# Mutations in a minibinder against E. coli YedK

The target is the abasic site processing protein YedK from Escherichia coli: CGRFAQSQTREDYLALLAEDIERDIPYDPEPIGRYNVAPGTKVLLLSERDEHLHLDPVFWGYAPGWWDKPPLINARVETAATSRMFKPLWQHGRAICFADGWFEWKKEGDKKQPFFIYRADGQPIFMAAIGSTPFERGDEAEGFLIVTAAADQGLVDIHDRRPLVLSPEAAREWMRQEISGKEASEIAASGCVPANQFSWHPVSRAVGNVKNQGAELIQPV

The starting design is a minibinder of 63 residues: QSKPYIDPDNITKDEMRDVIWSYADYLRSQGKEVTHESLVSYLLDQFGVDPALFEEIIKEVLQ

In silico complex, binder last:
Amino acid sequence: CGRFAQSQTREDYLALLAEDIERDIPYDPEPIGRYNVAPGTKVLLLSERDEHLHLDPVFWGYAPGWWDKPPLINARVETAATSRMFKPLWQHGRAICFADGWFEWKKEGDKKQPFFIYRADGQPIFMAAIGSTPFERGDEAEGFLIVTAAADQGLVDIHDRRPLVLSPEAAREWMRQEISGKEASEIAASGCVPANQFSWHPVSRAVGNVKNQGAELIQPV
Amino acid sequence: QSKPYIDPDNITKDEMRDVIWSYADYLRSQGKEVTHESLVSYLLDQFGVDPALFEEIIKEVLQ
């Protein structure tokens, strides 16, 4: 997962989550309006801290001081809980990156065709994320990664990997500060939205250029 | 975020798998093709390791 759309209002995403905890999220009715979110930009990321849900602009990319290479943008669910690189983030930096859907490029001969993938029922997606806390210090944060999984039936025809999309219920549980890394792994396994709940369509190759940001980028071609 | 937890001279195969997959996703996110050559160049340029040691992972990513 390397591109997604986060275009709706904050409330459009938040309304799907349980109201079992206070939210420290300033009211803003303006649509976020991003149709081509790329790594290396700040992204509104949802997390729990101090018994509140917060929404912070966080760099998409993990490049801590000891990492002198291009930022890491994904962490594989198969190993993230035990990897030396990601274990502290799995244990202490769980977050949710909500979105309209994501883009993948399908190999069609010698060409790559972008597809927009979204829930068939029209609900937003909640992608599991891990990142370097504290998230509220965006200019000092090392950023976040999207957790990925093996693509299941249907989606594997487009690409071998997919974001770990959690149900709204599982997404709320994923963010709980009090759960262990082992409990987080159980949520990742049981709360993943299966491929048969998604639809997809080809989109304009214009989405390949990160400078393009128009609403037309998620429209079928 | 003090001293490196992952030393480039001490990176494991499982860690390199995570790195190679993430780099491939990064390339795709920039509209770039993911090829055997691009992954080999990454391993040589960024880690100075023998890419043959990771050929299984490279093939896995290129499927």

The binder's first helix lies along target residues I73, N74 and R76, reaching R84 and M85 at one end and P39 and H159 at the other. Its N-terminal loop rests on target W66, and its second helix covers target W67, K69 and P70.

All structures and outcomes here are computed predictions, plausible but not verified by measurement. Each design is made from, and compared with, the best one so far, called the incumbent.

## W21->Q and D25->Y

Together, W21->Q and D25->Y are expected to reduce affinity. Binder Q21 stays against target R76 and R161 and adds hydrogen bonds to them. Binder Y25 gives up the aspartate's hydrogen bond to target N74, bonding instead to E104 and the backbone of C1 and R161. The new bonds may not make up for losing a broad indole ring against the arginines, though neither mutation is tested alone.

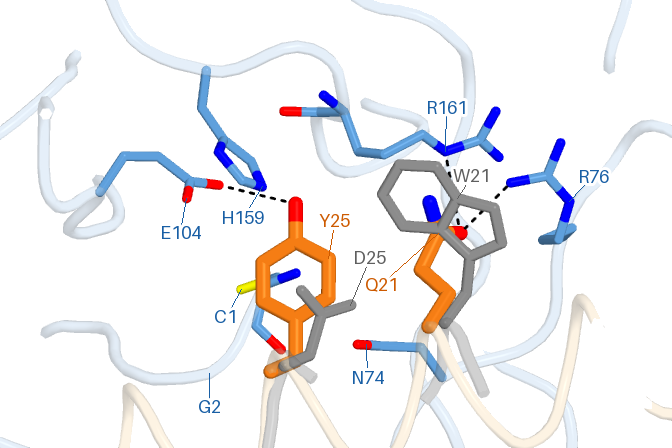
W21->Q and D25->Y near target N74, R76, E104 and R161, with old side chains gray, new ones orange and target residues blue. Each close-up shows one of several predicted models, with close polar atoms joined by dashes; the discussion ignores those that don't recur across predictions.

## D25->R and F47->K

With D25->R and F47->K, the design is far less likely to bind, by the model. In the incumbent, binder D25 hydrogen bonds to target N74, and binder F47 lies against target W67 and K69. The mutant cannot be placed reliably. Lysine at position 47 would remove an aromatic surface and bring positive charge near target K69, a plausible cost.

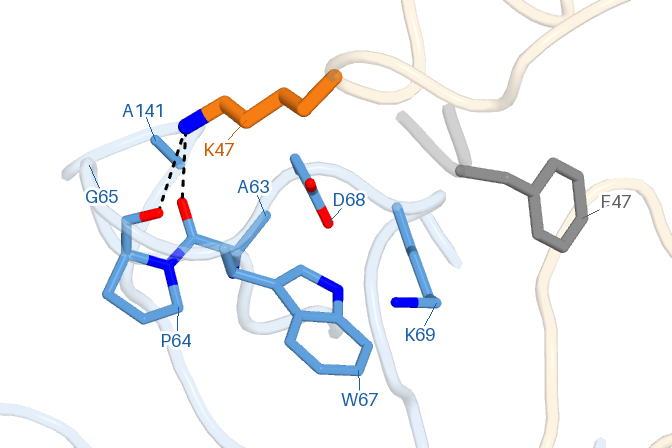
F47->K near target W67, D68 and K69, with the old binder overlaid on the new pose.

## D25->N and Q30->Y

The modelled interaction gets slightly weaker with D25->N and Q30->Y. Binder N25 keeps the hydrogen bond to target N74 but no longer leans on I73. Binder Y30 reaches target P39 and V210 and bonds to the P39 backbone. Elsewhere, binder D18 loses its salt bridge to target R76, so the losses may narrowly outweigh what the tyrosine adds.

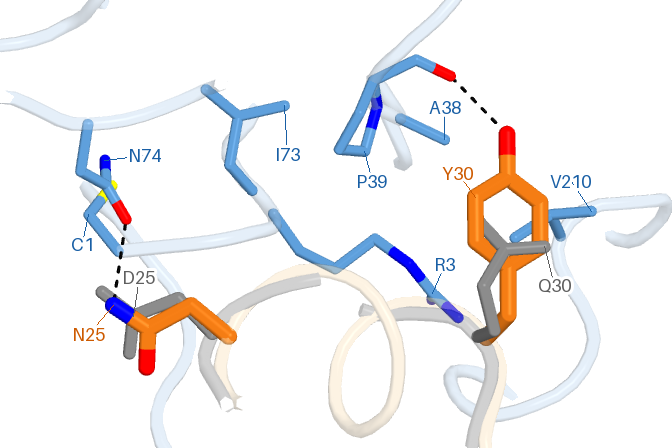
D25->N and Q30->Y with target P39, I73, N74 and V210.

## V19->H and D25->T

The pair V19->H and D25->T is predicted to be damaging. Binder V19 normally sits against the hydrophobic side chains of target W67 and M85, where a larger, more polar histidine may fit poorly. Threonine at binder position 25 is also a weak helix former. The model settles on no dependable pose, so both explanations are tentative.

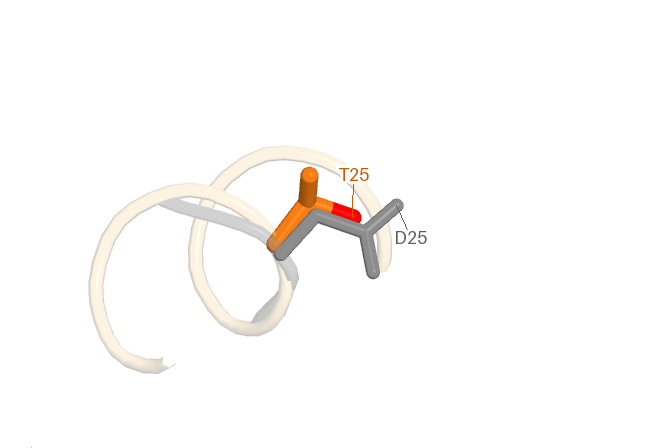
D25->T, with the old binder overlaid on the new pose and no target residue close enough to draw.

## S29->E

On its own, S29->E makes the modelled interaction weaker. Binder S29 tucks against target G2 and P39, and its backbone hydrogen bonds to R3. With glutamate, the binder takes another pose in which this residue has no lasting contact. A long, charged side chain probably does not fit the space that serine occupies.

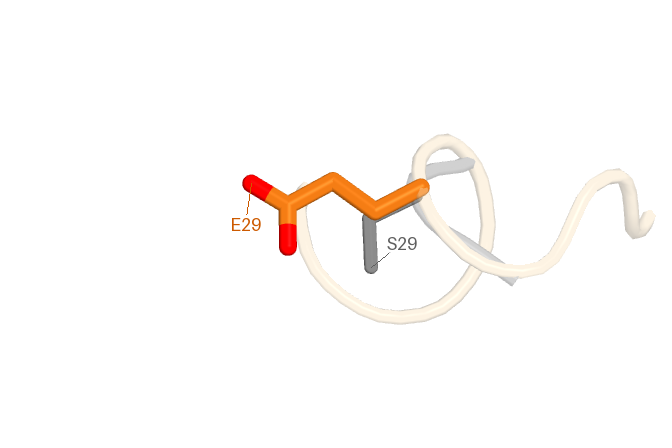
S29->E, with the old binder superimposed on the new pose and no target residue within drawing range.

## E15->Q and R28->I

A large drop in affinity is expected from E15->Q and R28->I. The mutations remove the charge that pairs binder E15 with target R84 and the side chain through which binder R28 bonds to target H159. No reliable pose emerges. Weakening polar anchors at both ends of the first helix could explain this, but their shares cannot be separated.

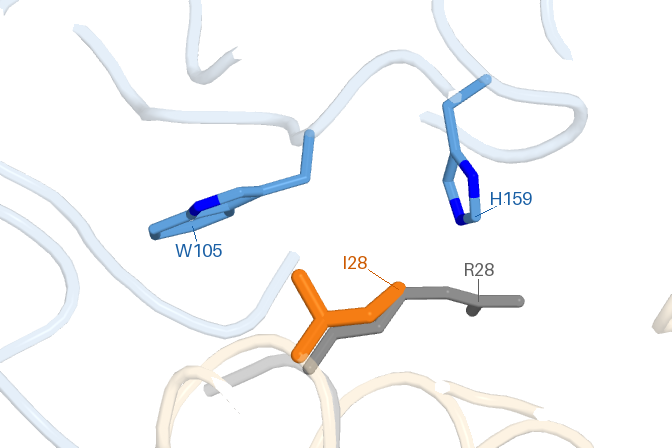
R28->I beside target W105 and H159.

## S22->M and Q46->E

By the model, S22->M and Q46->E leave the design less likely to bind. Binder S22 hydrogen bonds to the backbone of target I73 and N74, which a methionine side chain cannot do. The binder shifts: its M22 meets target W67, D68 and K69, while its residue 46 leaves target K69 and P70 for S83, R84 and M85. The small serine may help hold the original pose.

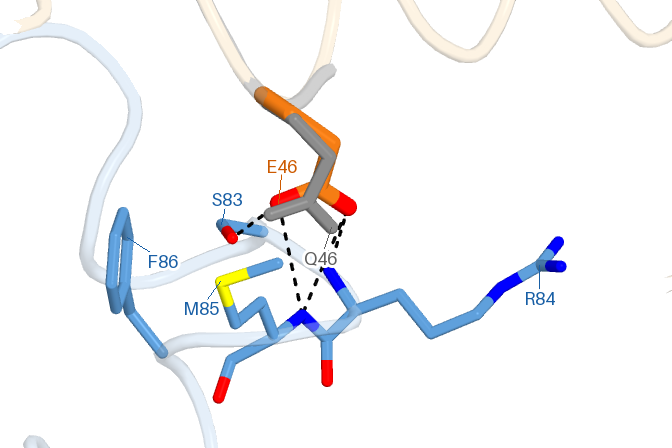
Q46->E near target S83, R84 and M85, with the old binder overlaid on the new pose.

## W21->F and D25->K

Combining W21->F with D25->K is expected to reduce affinity. The binder docks differently, and neither new side chain keeps a stable hold on the target. Their predecessors lie against target R76 and R161 (binder W21) and target I73 and N74 (binder D25). In this pairing, keeping an aromatic ring at position 21 is not enough to preserve the interface.

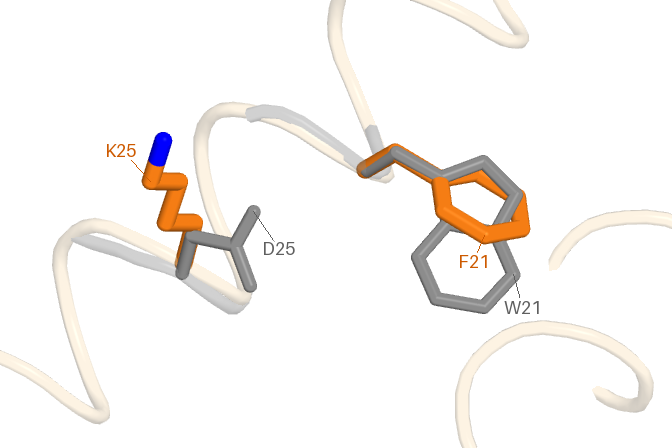
W21->F and D25->K, with the old binder overlaid on the new pose and no target residue near enough to show.

## D25->R

Alone, D25->R is predicted to be tolerated, with about the same affinity, and the incumbent stays. The pose changes, taking binder residue 25 from target I73 and N74 to a spot near the like-charged K69. These contacts do not explain the neutral result. It does suggest that F47->K, alone or through the combination, causes the large predicted loss in the earlier pair.

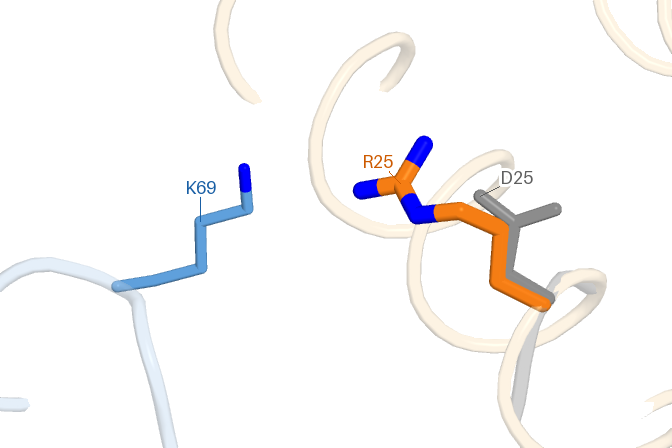
D25->R near target K69, with the old binder superimposed on the new pose.

## Q1->M

Q1->M leaves the modelled interaction essentially unchanged and is not kept. Binder Q1 has no consistent partner in this incumbent, and methionine only grazes target H92. Shifts elsewhere may cancel out: binder S22 gains contact with target L72, for example, while binder N10 loses its backbone hydrogen bond to target R84.

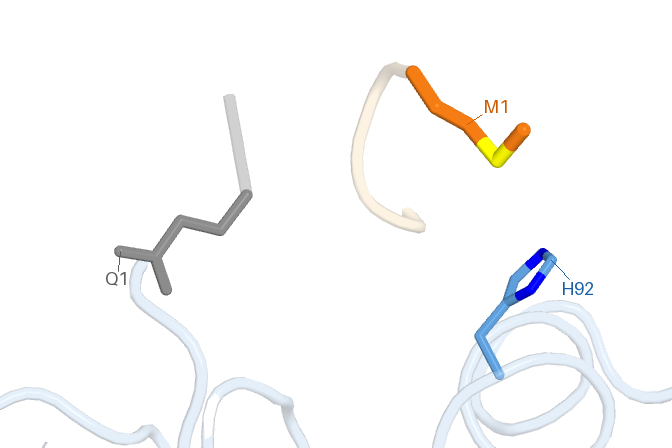
Q1->M near target H92, with the old binder overlaid on the new pose.

## Y5->D and Q46->Y

Y5->D and Q46->Y are expected to enhance affinity greatly, and this design becomes the incumbent. Binder Y5 only brushes target W66 and R84, whereas D5 bonds to that arginine through its own backbone, and its negative charge may suit the neighbourhood. Binder Y46 loses the glutamine's backbone hydrogen bond to target K69 but remains against K69 and P70, where a flat ring plausibly fits the lysine's aliphatic stem and the proline.

Binder D14, V19 and Y23 also gain contacts with target T79, L72 and P70, respectively. The credit belongs to the pair, since neither mutation is tested separately.

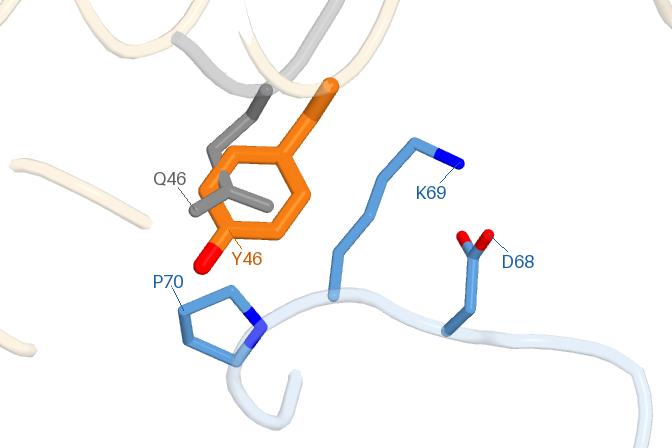
Q46->Y beside target D68, K69 and P70.

## S2->N

The modelled interaction gets weaker with S2->N. Binder S2 hardly reaches target W66, while N2 makes a backbone hydrogen bond to it. Farther away, binder D18 loses its packing against target R76, but other contacts are gained, and the changes give no clear reason for the result.

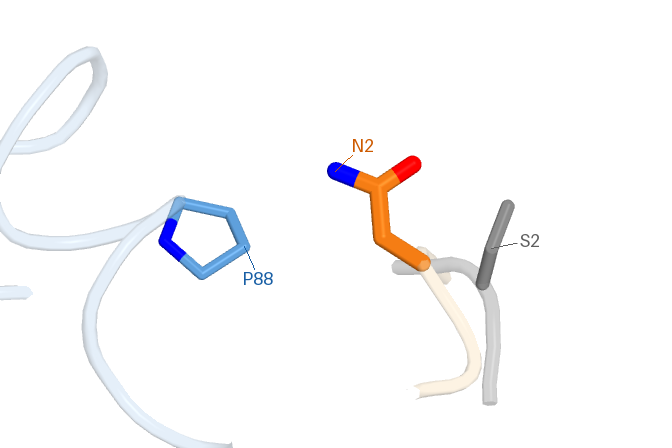
S2->N with target P88.

## D18->Q

D18->Q is predicted to be advantageous and is carried forward. Binder D18 forms a salt bridge with target R76 and a hydrogen bond to T79. Glutamine exchanges these for hydrogen bonds to the backbone of target N74 and R76, while staying against R76 and F86. Its longer side chain can both donate and accept hydrogen bonds, which probably suits this accessible stretch of target backbone.

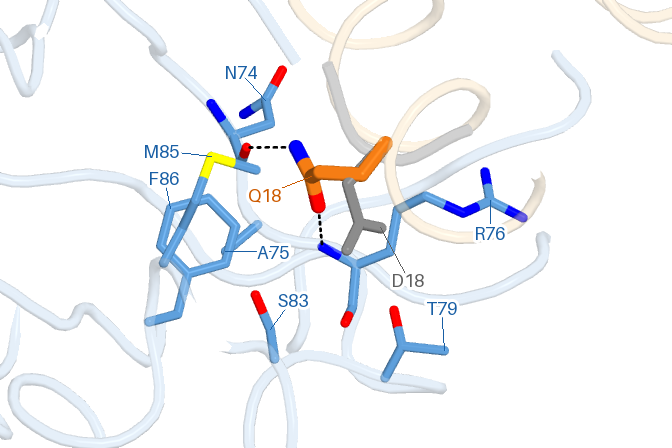
D18->Q among target N74, R76, T79 and F86.

## D25->A and Q30->K

With D25->A and Q30->K, the design is more likely to bind, by the model, and takes over as the incumbent. Binder A25 still touches target I73, though the aspartate's hydrogen bond to the backbone of target C1 is gone. Binder K30 bonds to the backbone of target P39, a residue the glutamine only skims. Alanine may stabilize the helix while lysine secures its end, but either mutation could account for the gain.

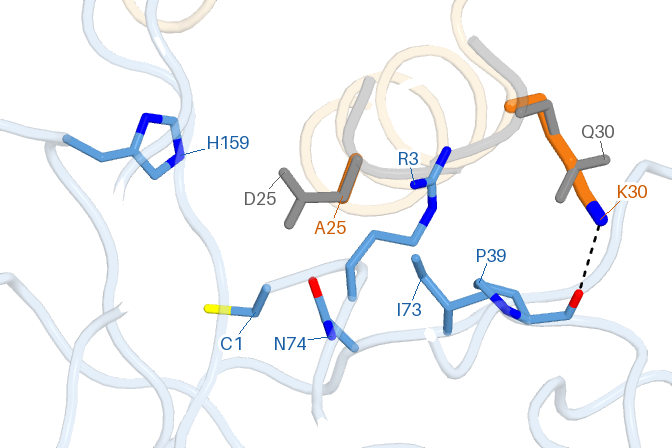
D25->A and Q30->K with target C1, R3, P39 and I73.

## Q18->D and S29->G

Predicted affinity stays about level with Q18->D and S29->G, so the incumbent is retained. Binder D18 returns to its salt bridge with target R76 and its bond to T79, giving up the glutamine's bonds to the target backbone. Binder G29 keeps the backbone hydrogen bond to target R3 but loses contact with G2 and P39. Binder Y26 and R28 gain contacts nearby, so glycine may allow a closer approach that offsets the reversal at position 18.

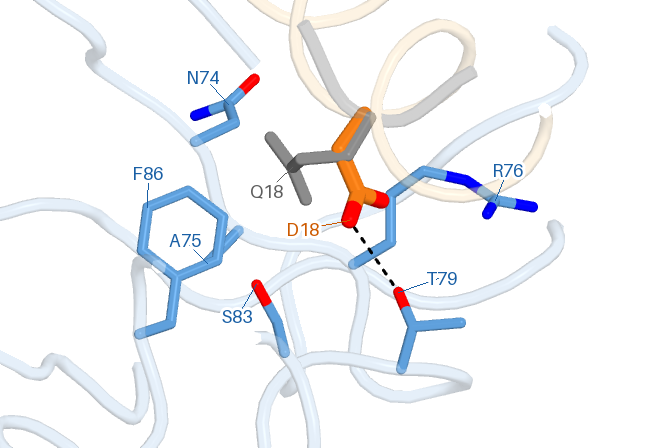
Q18->D among target N74, R76, T79 and F86.

## S2->N and P4->F

S2->N with P4->F is predicted to be severely damaging. Both new side chains reach target P88, and binder F4 keeps the proline's contacts with target W66 and M85 but not R84. Binder Q1 loses its hold on target Y62, W66 and L89. S2->N is already unfavorable alone in an earlier incumbent, and replacing the rigid proline may disturb the loop further.

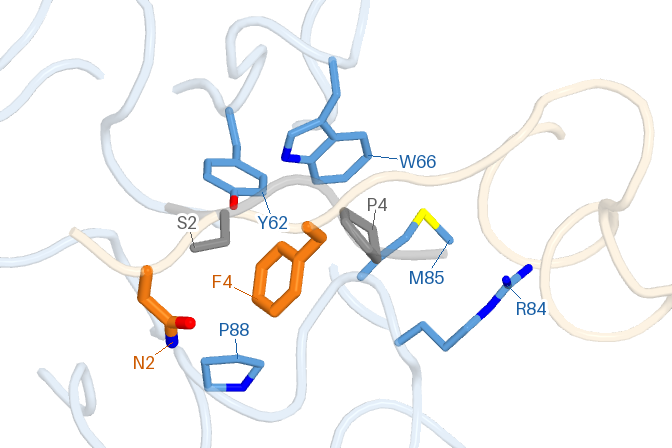
S2->N and P4->F with target Y62, W66, R84, M85 and P88.

## W21->S and S22->W

The modelled interaction becomes much weaker with W21->S and S22->W, and the binder has no well-defined placement. The swap removes the large ring lying on target R76 and R161 and puts one where serine bonds to the backbone of target I73 and N74. These neighbouring binder positions seem to need side chains of very different sizes.

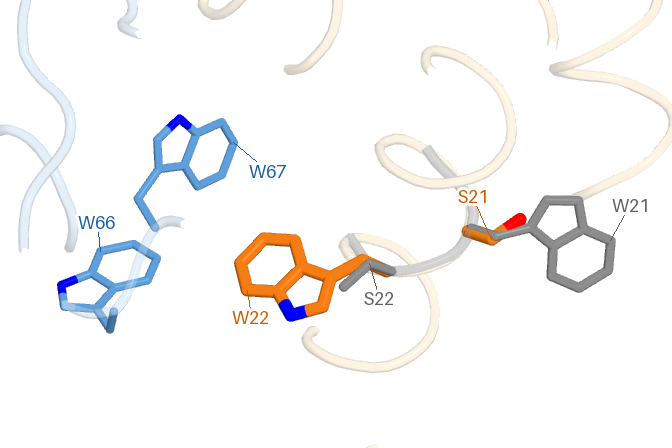
W21->S and S22->W near target W66 and W67, with the old binder overlaid on the new pose.

## K3->P

K3->P is expected to reduce affinity sharply. Binder K3 rests against target W66 in the incumbent, and the model finds no convincing pose for the mutant. Proline removes the long side chain and restricts the backbone directly before binder P4, which may keep the loop from fitting around the tryptophan.

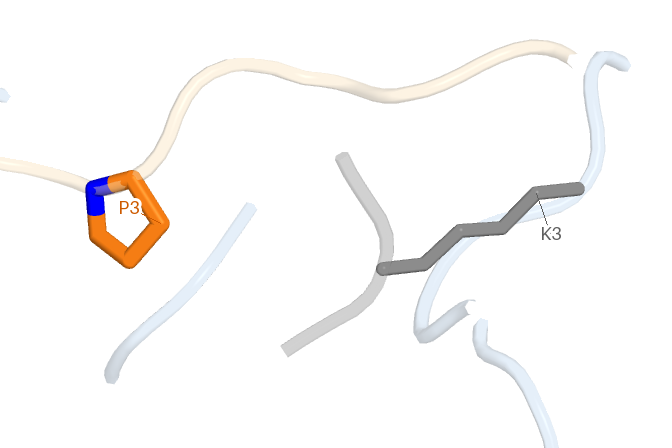
K3->P, with the old binder superimposed on the new pose and no target residue close enough to draw.

## P4->I and Q18->Y

After P4->I and Q18->Y, binding is far less likely, by the model. In the incumbent, binder P4 sits against target W66, R84 and M85, and binder Q18 bonds to the backbone of target N74 and R76. The mutant's pose is too uncertain to interpret. Isoleucine may loosen the loop, and tyrosine may be too bulky for the glutamine's site.

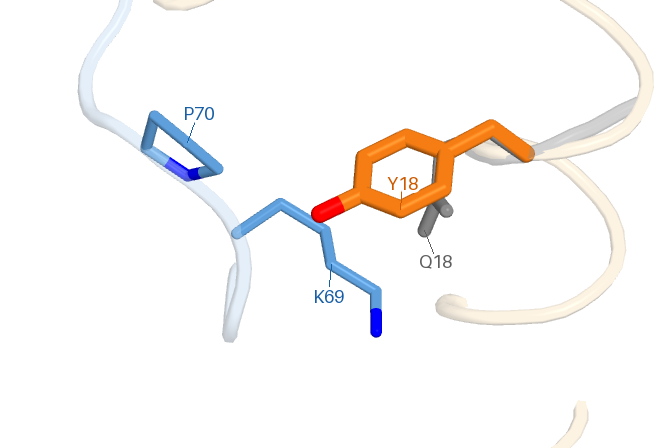
Q18->Y near target K69 and P70, with the old binder overlaid on the new pose.

## The final design: Y5->D, D18->Q, D25->A, Q30->K and Q46->Y

The best design overall, predicted to bind far better than the start, is: QSKPDIDPDNITKDEMRQVIWSYAAYLRSKGKEVTHESLVSYLLDYFGVDPALFEEIIKEVLQ

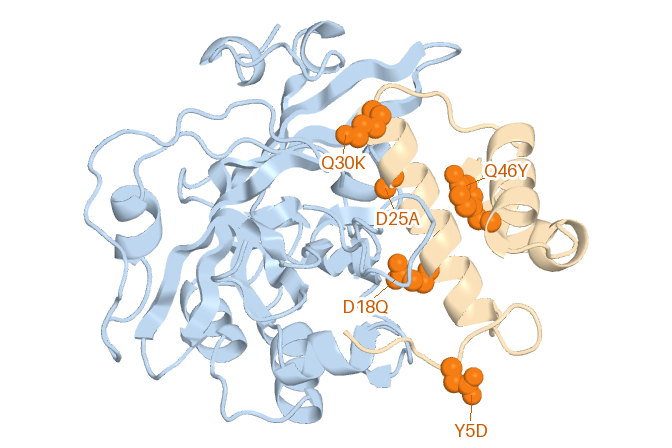
The whole final complex, with the target pale blue, the binder pale orange and the side chains that differ from the start as orange spheres.

## What YedK wants from a binder

The predictions favor a first helix that hydrogen bonds to the target backbone around I73, N74 and R76, using glutamine at binder position 18 and a small serine at 22. Beside these, hydrophobic binder V19 meets target W67, L72 and M85, the broad ring of binder W21 covers target R76 and R161, and acidic binder E15 pairs with target R84. Toward the helix end, the model favors a small residue at 29, and alanine at 25 together with lysine at 30.

On the second helix, the preferred design sets aromatic side chains at 46 and 47 against the target's K69 and P70 loop, with Y46 supported only jointly with D5. The binder's N-terminal loop does best with S2, K3 and P4 intact beside target W66.

The predictions argue against proline at binder position 3, asparagine at 2, glutamate at 29 and probably lysine at 47. Paired mutations give less direct warnings against bulky residues at 18 or 22, and against replacing binder P4, E15, V19, W21 or R28. Extra hydrogen bonds alone are a poor guide, since several designs gain them and still lose predicted affinity.